Designing a minibinder for an anti-sigma B factor antagonist

The target is the anti-sigma B factor antagonist from Rhodospirillaceae.

Target sequence: MILKQQDNTAVVHLSGALTHTAFGRFNDVLDHMRATGAQSYVLDLAEVPFIDSSGIGMLLMSQEVAEQRECSLTLRCVEPAVWSILEQAHVTELFVLEDGRTSEAA

Starting binder sequence: SERERRAYLPLIASIAQLVEEVLAKGERLTESQGFGYLLILLTNRKRFRRRGDDEAVEFAEAAIELTREGMDEETFQEIKREIEDGLQ

Predicted structure:
Amino acid sequence: MILKQQDNTAVVHLSGALTHTAFGRFNDVLDHMRATGAQSYVLDLAEVPFIDSSGIGMLLMSQEVAEQRECSLTLRCVEPAVWSILEQAHVTELFVLEDGRTSEAA
Amino acid sequence: SERERRAYLPLIASIAQLVEEVLAKGERLTESQGFGYLLILLTNRKRFRRRGDDEAVEFAEAAIELTREGMDEETFQEIKREIEDGLQ
């Protein structure tokens, strides 16, 4: 997990399975939001091959904390298998997706 | 908001149903299942408490109690404390 902030945007590069054991590292993202934070957070899931209920909970928790801090939260590069899990949990409408492209990618 | 209730309440109900199915088989939740369900449920309870939605809070609390029934009590209390600390 790597957090890189540029201006008012923090990009969090998540890696590996988002399961119970990831919670401690995920708290670092929450601490960043609660302290000074950024106005915009992007959770990059390109290196996340699967997610379970713990991972869903972590995403929901980050969304709750972002709302309390009045910052935006978007998900980037969600793999199809992970997206399917979010659909089955009926939570896809709660998240804002980036299209996975940036101006530098064009 | 109504959009949030439309998403969160079915999620809570699905967790409650999944836990009930485990208990009906005479089984217990794995530690990973218990952690994940509680993370979702406690986060949503905090959100609903902040919004003043007492009915949704009661739904979340009922699902939390069902989840507790599927877990070792010491593990439940430790996980609950860990999650609540993260929600501060």

Every structure and outcome here is a computed prediction, with nothing measured in a lab.

What happens when the binder changes arginine 47 to serine and aspartate 85 to lysine? Arg47, on helix 2, forms salt bridges with target Glu64 and Glu67, while Asp85, on helix 4, has no steady partner. Predicted binding improves, and both substitutions enter the parent sequence, the best design so far. Ser47 hydrogen-bonds to target Glu64, binder Lys46 settles against that glutamate, and Lys85 grazes target Arg34. Either substitution could be responsible.

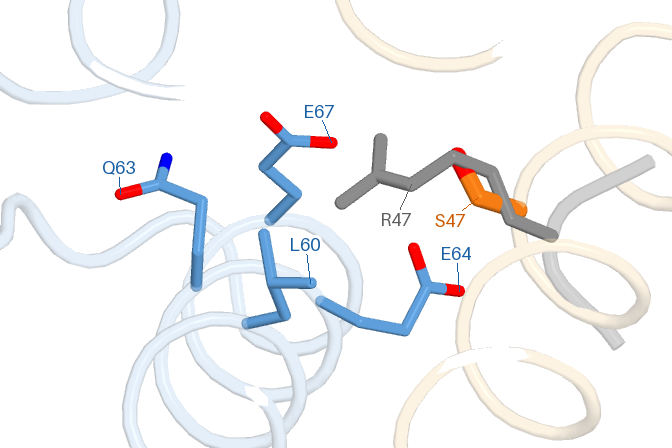
Arginine 47 (gray, old) to serine (orange, new), with target Leu60, Gln63, Glu64 and Glu67 in blue. The close-ups each come from a single predicted structure, whose polar contacts are dashed; some don't hold up in repeat predictions, and the text doesn't count them.

How do proline 10 to glutamine and leucine 11 to phenylalanine fare? These helix 1 residues rest on target His90 and Ala89, respectively. The modelled interaction gets much weaker. Gln10 has no lasting contact, while Phe11 reaches target Ile56, Leu60, Ala89 and Val91. Binder Ala7 leaves target Leu94, so the ring may be displacing the helix.

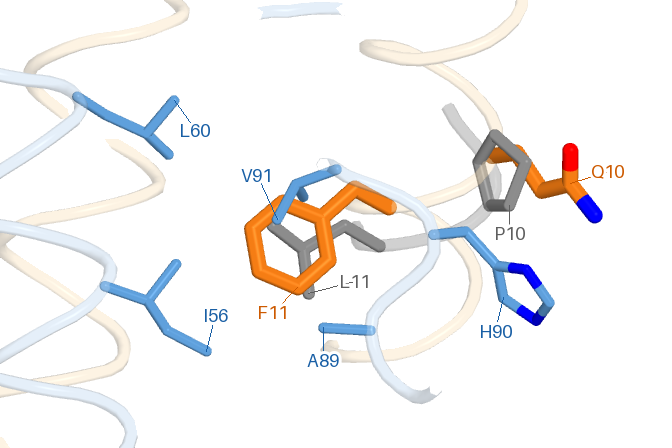
Proline 10 to glutamine and leucine 11 to phenylalanine, near target Ile56, Leu60, Ala89 and His90.

What about phenylalanine 35 to leucine with leucine 87 to alanine? Phe35, on helix 2, lies against target His20 and Phe23, and Leu87, on helix 4, against target Met61. The predicted loss is large, and the binder cannot be placed reliably. Shrinking these side chains may remove needed hydrophobic packing.

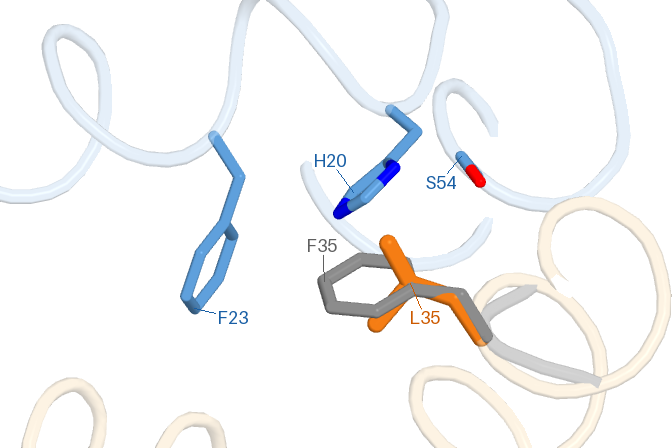
Phenylalanine 35 to leucine, overlaid on the parent pose, near target His20, Phe23 and Ser54.

Binder Leu39, on helix 2, nestles among target Phe23, Ser54, Gly57, Met58 and Met61. What does leucine 39 to tyrosine do? The calculation strongly disfavors it and finds no dependable binding arrangement. The ring is probably too large for this spot.

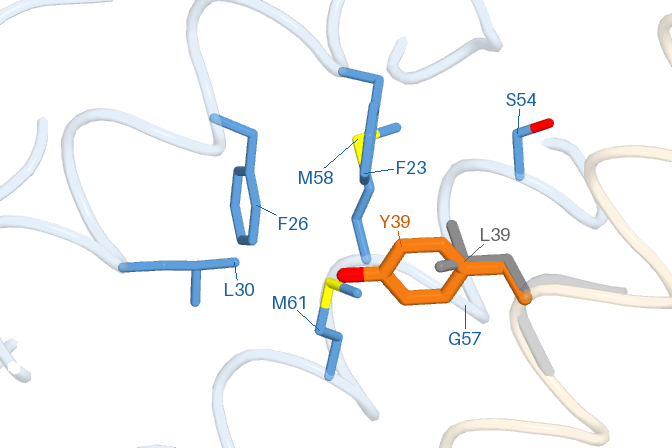
Leucine 39 to tyrosine, overlaid on the parent pose, near target Phe23, Gly57 and Met61.

What follows from serine 47 to arginine with leucine 87 to asparagine? Ser47 hydrogen-bonds to target Glu64, and Leu87 touches target Met61. Predicted binding is reduced. Arg47 regains its salt bridges, but binder Lys46 leaves target Glu64, and Asn87 sets a polar amide against the methionine. Either could outweigh the restored charge pairs.

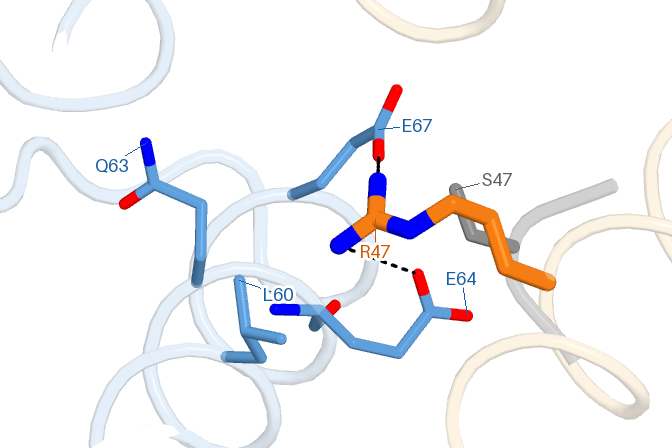
Serine 47 to arginine, beside target Glu64 and Glu67.

How does leucine 11 to phenylalanine behave alongside isoleucine 40 to alanine? Leu11 meets target Ala89, and Ile40, on helix 2, covers target Ser53, Ile56 and Leu60. This round brings a large predicted loss. Phe11 again reaches target Ile56 and Leu60, while Ala40 only brushes target Gly57. The ring may be a poor replacement for the isoleucine's packing, or harmful in itself.

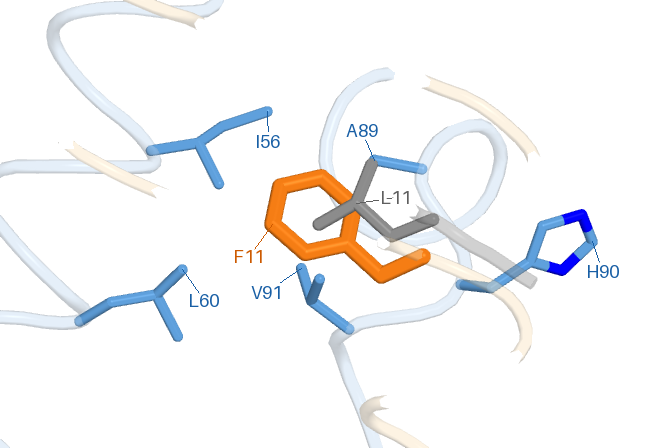
Leucine 11 to phenylalanine, among target Ile56, Leu60, Ala89 and Val91.

Binder Ser32, early in helix 2, skims target Asp52, Ser53 and Ser54. What comes of serine 32 to alanine? Predicted binding is essentially unchanged, and the parent sequence keeps serine. Ala32 lightly touches target His20, Ser53 and Ser54, and the missing hydroxyl seems to matter little.

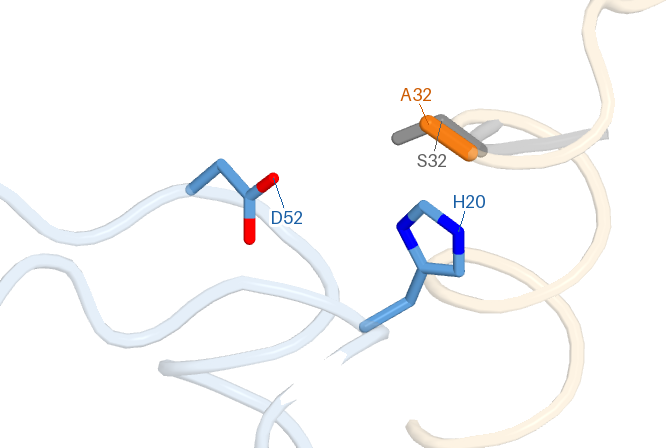
Serine 32 to alanine, near target His20 and Asp52.

What about arginine 3 to lysine with leucine 39 to phenylalanine? Arg3, on helix 1, just reaches target Glu93, and Leu39 sits over target Gly57 and its neighbors. The modelled interaction is far weaker, leaving no trustworthy pose. Crowding at position 39 would match the tyrosine result, though the lysine's share is unknown.

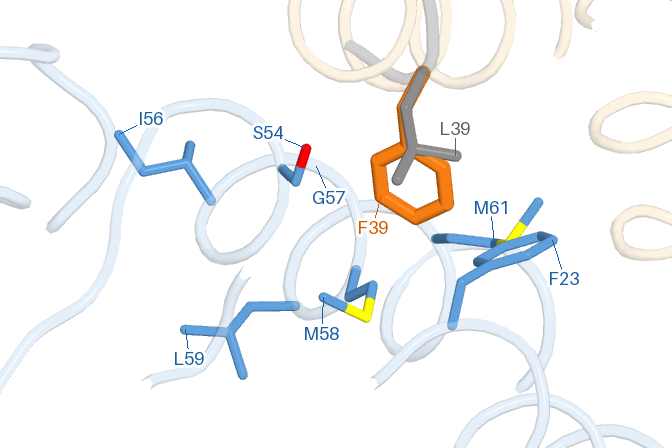
Leucine 39 to phenylalanine, overlaid on the parent pose, near target Phe23, Gly57 and Met61.

How do leucine 39 to histidine and isoleucine 83 to leucine compare with the parent sequence? Leu39 presses on target Phe23 and Met61, which Ile83 grazes from helix 4. Predicted binding falls sharply, and the binder's placement becomes uncertain. A rigid, polar ring plausibly fits this tight, largely nonpolar site badly, although Leu83 may contribute.

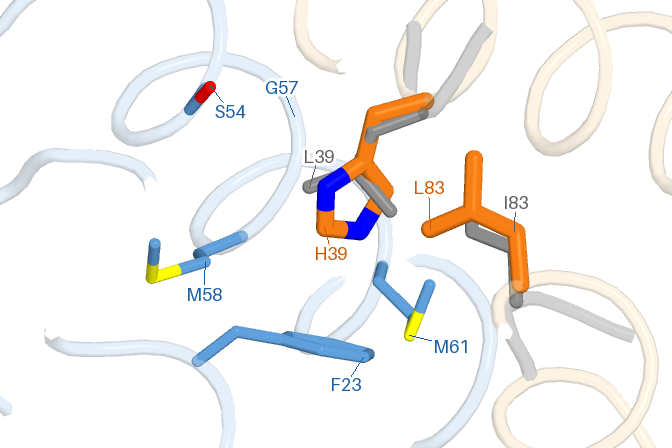
Leucine 39 to histidine and isoleucine 83 to leucine, near target Phe23, Gly57 and Met61.

What is the effect of phenylalanine 35 to tyrosine with tyrosine 37 to methionine? Phe35 contacts target His20 and Phe23, and Tyr37, also on helix 2, leans on target Ser53. The pair is heavily disfavored by the calculation. Tyr35 keeps both partners, but Met37 hardly reaches the serine. The cost may come from burying a new hydroxyl or from looser packing at position 37.

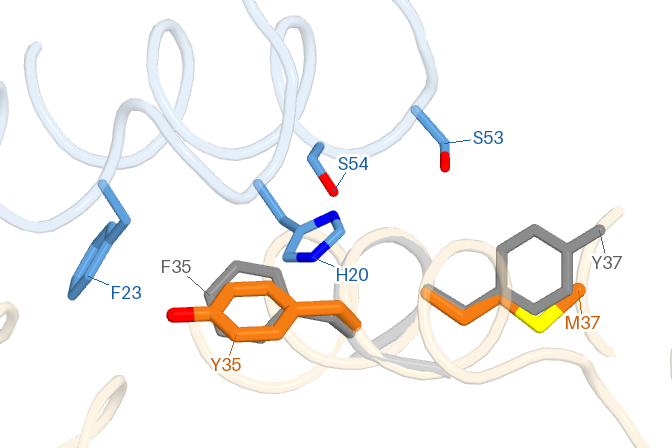
Phenylalanine 35 to tyrosine and tyrosine 37 to methionine, near target His20, Phe23 and Ser53.

On helix 4, binder Glu82 and Ile83 both brush target Phe23, and Ile83 also skims target Met61. What do glutamate 82 to tryptophan and isoleucine 83 to leucine bring? The answer is a large predicted loss. Both new side chains lie against target Phe23, and binder Leu39 loses target Ser54. These contacts do not explain so steep a drop.

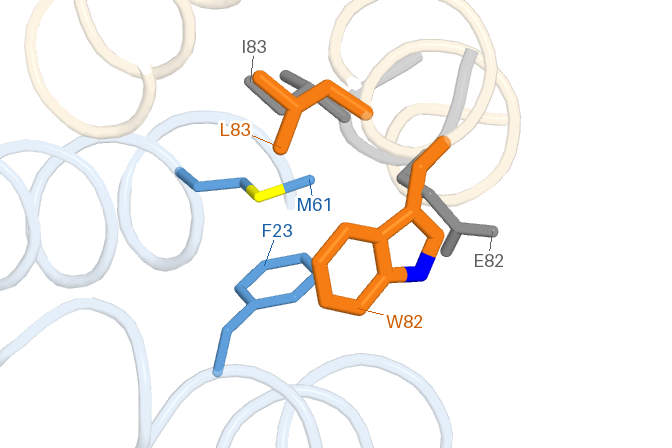
Glutamate 82 to tryptophan and isoleucine 83 to leucine, beside target Phe23 and Met61.

What happens with arginine 3 to phenylalanine and arginine 50 to asparagine? Arg3 grazes target Glu93, while Arg50, on helix 2, forms salt bridges with target Glu64 and Glu67. Predicted binding is greatly reduced. Phe3 rests on target Glu93, and Asn50 offers only a hydrogen bond to target Glu64. Each substitution removes positive charge beside acidic residues, a likely cost.

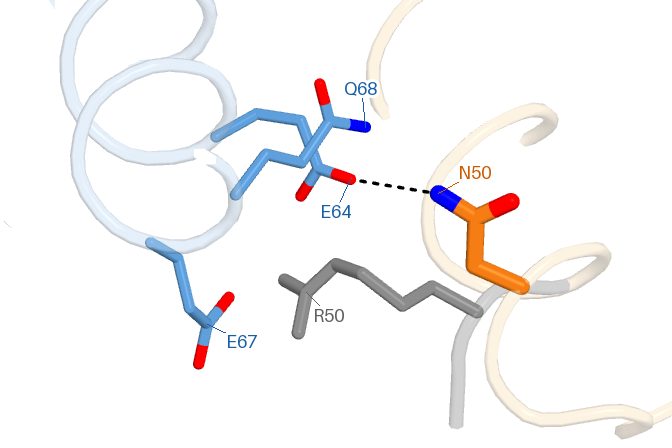
Arginine 50 to asparagine, near target Glu64, Glu67 and Gln68.

How does leucine 39 to alanine fare, given the leucine's contacts with target Phe23, Ser54, Gly57, Met58 and Met61? The modelled interaction gets stronger, and Ala39 joins the parent sequence. It touches only target Gly57, but binder Glu31, Phe35 and Ile83 now pack against target His20, Ser54 and Met61, respectively. A small side chain opposite glycine probably lets the surrounding surfaces settle together, which also fits the losses with all three rings tried here.

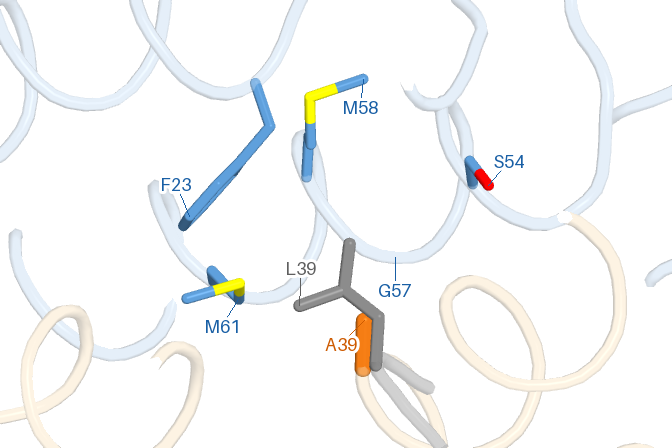
Leucine 39 to alanine, among target Phe23, Ser54, Gly57, Met58 and Met61.

What about arginine 3 to phenylalanine with lysine 46 to tyrosine? Arg3 now lies against target Glu93, and Lys46, on helix 2, against target Glu64. The calculation strongly disfavors the combination. Phe3 scarcely meets its glutamate, while Tyr46 keeps its partner and hydrogen-bonds to target Gln68, which loses its bond to binder Leu87. Removing positive charge may again be to blame.

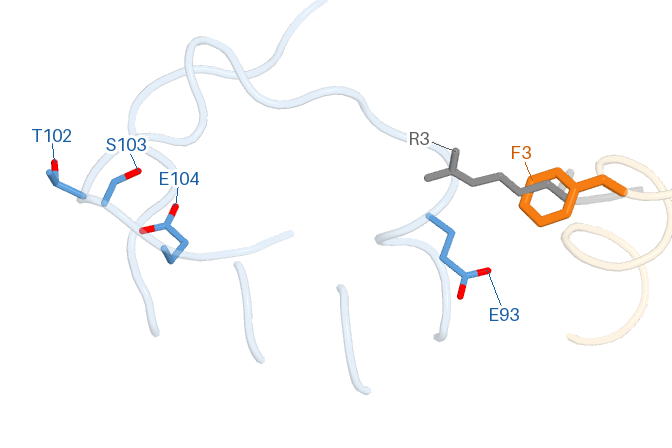
Arginine 3 to phenylalanine, near target Glu93 and Glu104.

Binder Gly86, on helix 4, makes a backbone hydrogen bond with target Arg34. What does glycine 86 to alanine change? Predicted binding stays about level, so glycine remains. Ala86 keeps the bond and adds contact with target Phe23, suggesting that a methyl group fits but offers little.

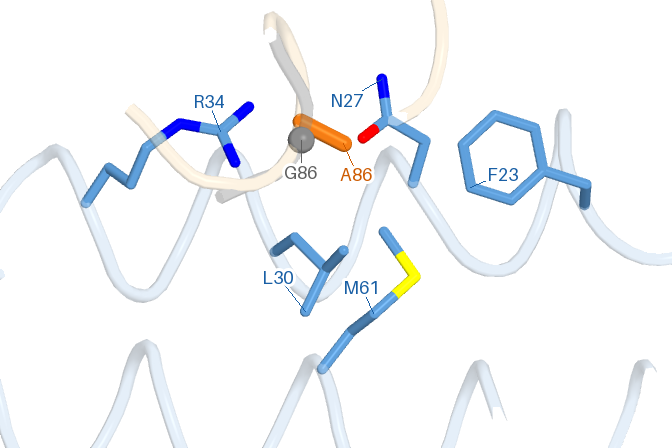
Glycine 86 to alanine, near target Phe23, Leu30 and Arg34.

What results from alanine 7 to valine with glycine 36 to valine? Ala7, on helix 1, touches target Leu94, and Gly36, on helix 2, skims target Ser53 and Ser54. The modelled interaction weakens greatly, and no convincing complex emerges. Val36 may clash where the backbones approach closely, though this round cannot separate the two substitutions.

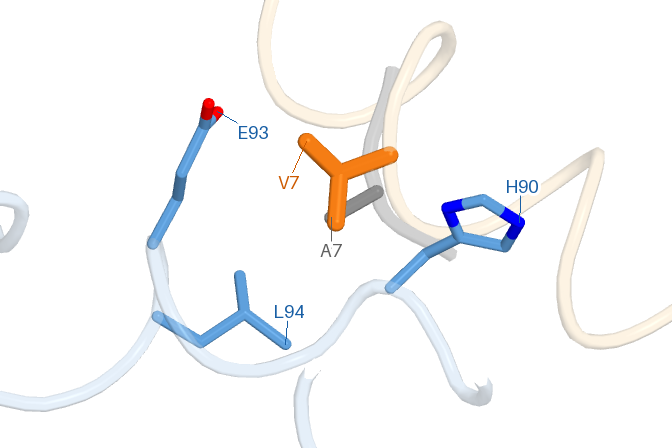
Alanine 7 to valine, overlaid on the parent pose, near target His90, Glu93 and Leu94.

How do alanine 7 to isoleucine and serine 32 to alanine fare together? Ala7 rests on target Leu94, and Ser32 now has a backbone hydrogen bond with target Ser54. There is a predicted gain, and both are kept. Ile7 spans target Val91, Glu93 and Leu94. Ala32 retains the bond and meets target His20, while binder Gly36 also bonds to target Ser54. Since Ala32 alone is neutral in an earlier parent sequence, the isoleucine's broader hydrophobic contact is a plausible but unproven cause.

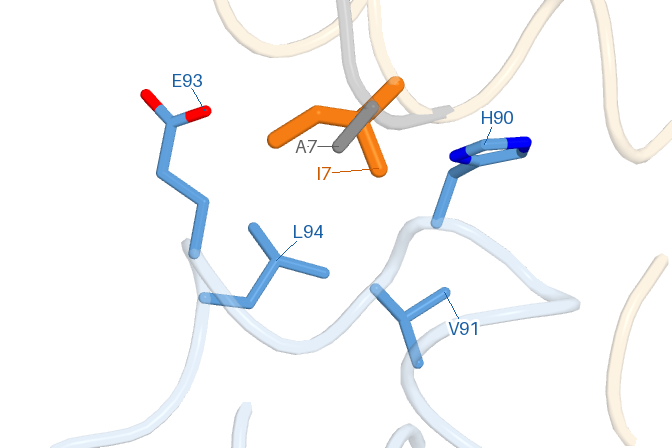
Alanine 7 to isoleucine, beside target His90, Val91, Glu93 and Leu94.

That round gives the best design overall, with predicted binding far above the start. It carries Ile7, Ala32, Ala39, Ser47 and Lys85.

Final binder sequence: SERERRIYLPLIASIAQLVEEVLAKGERLTEAQGFGYLAILLTNRKSFRRRGDDEAVEFAEAAIELTREGMDEETFQEIKREIEKGLQ

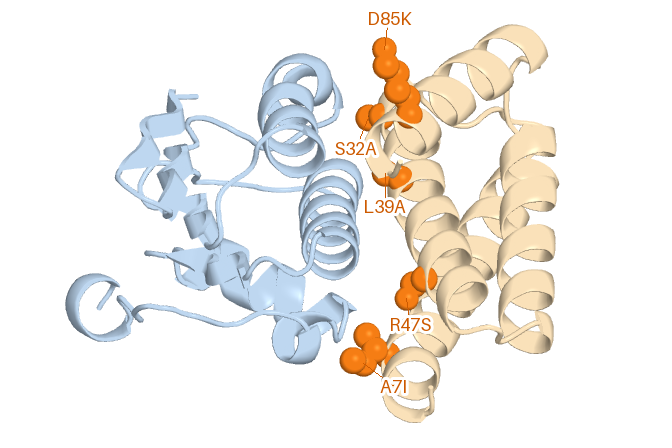
The final complex, with the target pale blue, the binder pale orange and the substituted side chains as orange spheres.

The predictions favor a binder whose helix 2 fits closely against the target, with small residues at positions 36 and 39 facing target Ser54 and Gly57. Larger side chains surround them: Phe35 on target His20 and Phe23, Tyr37 on target Ser53, and Ile40 on target Ile56 and Leu60. Hydrophobic residues support the flanks, with Ile7 on target Val91 and Leu94, and Ile83 and Leu87 on target Met61.

The calculations also favor keeping positive residues at binder positions 3, 46 and 50, near target Glu93, Glu64 and Glu67, although serine serves at 47. The clearest thing to avoid is a ring at position 39. Paired substitutions argue less directly against phenylalanine at 11, valine at 36, leucine at 83, and trimming the hydrophobic side chains at 35, 40 and 87.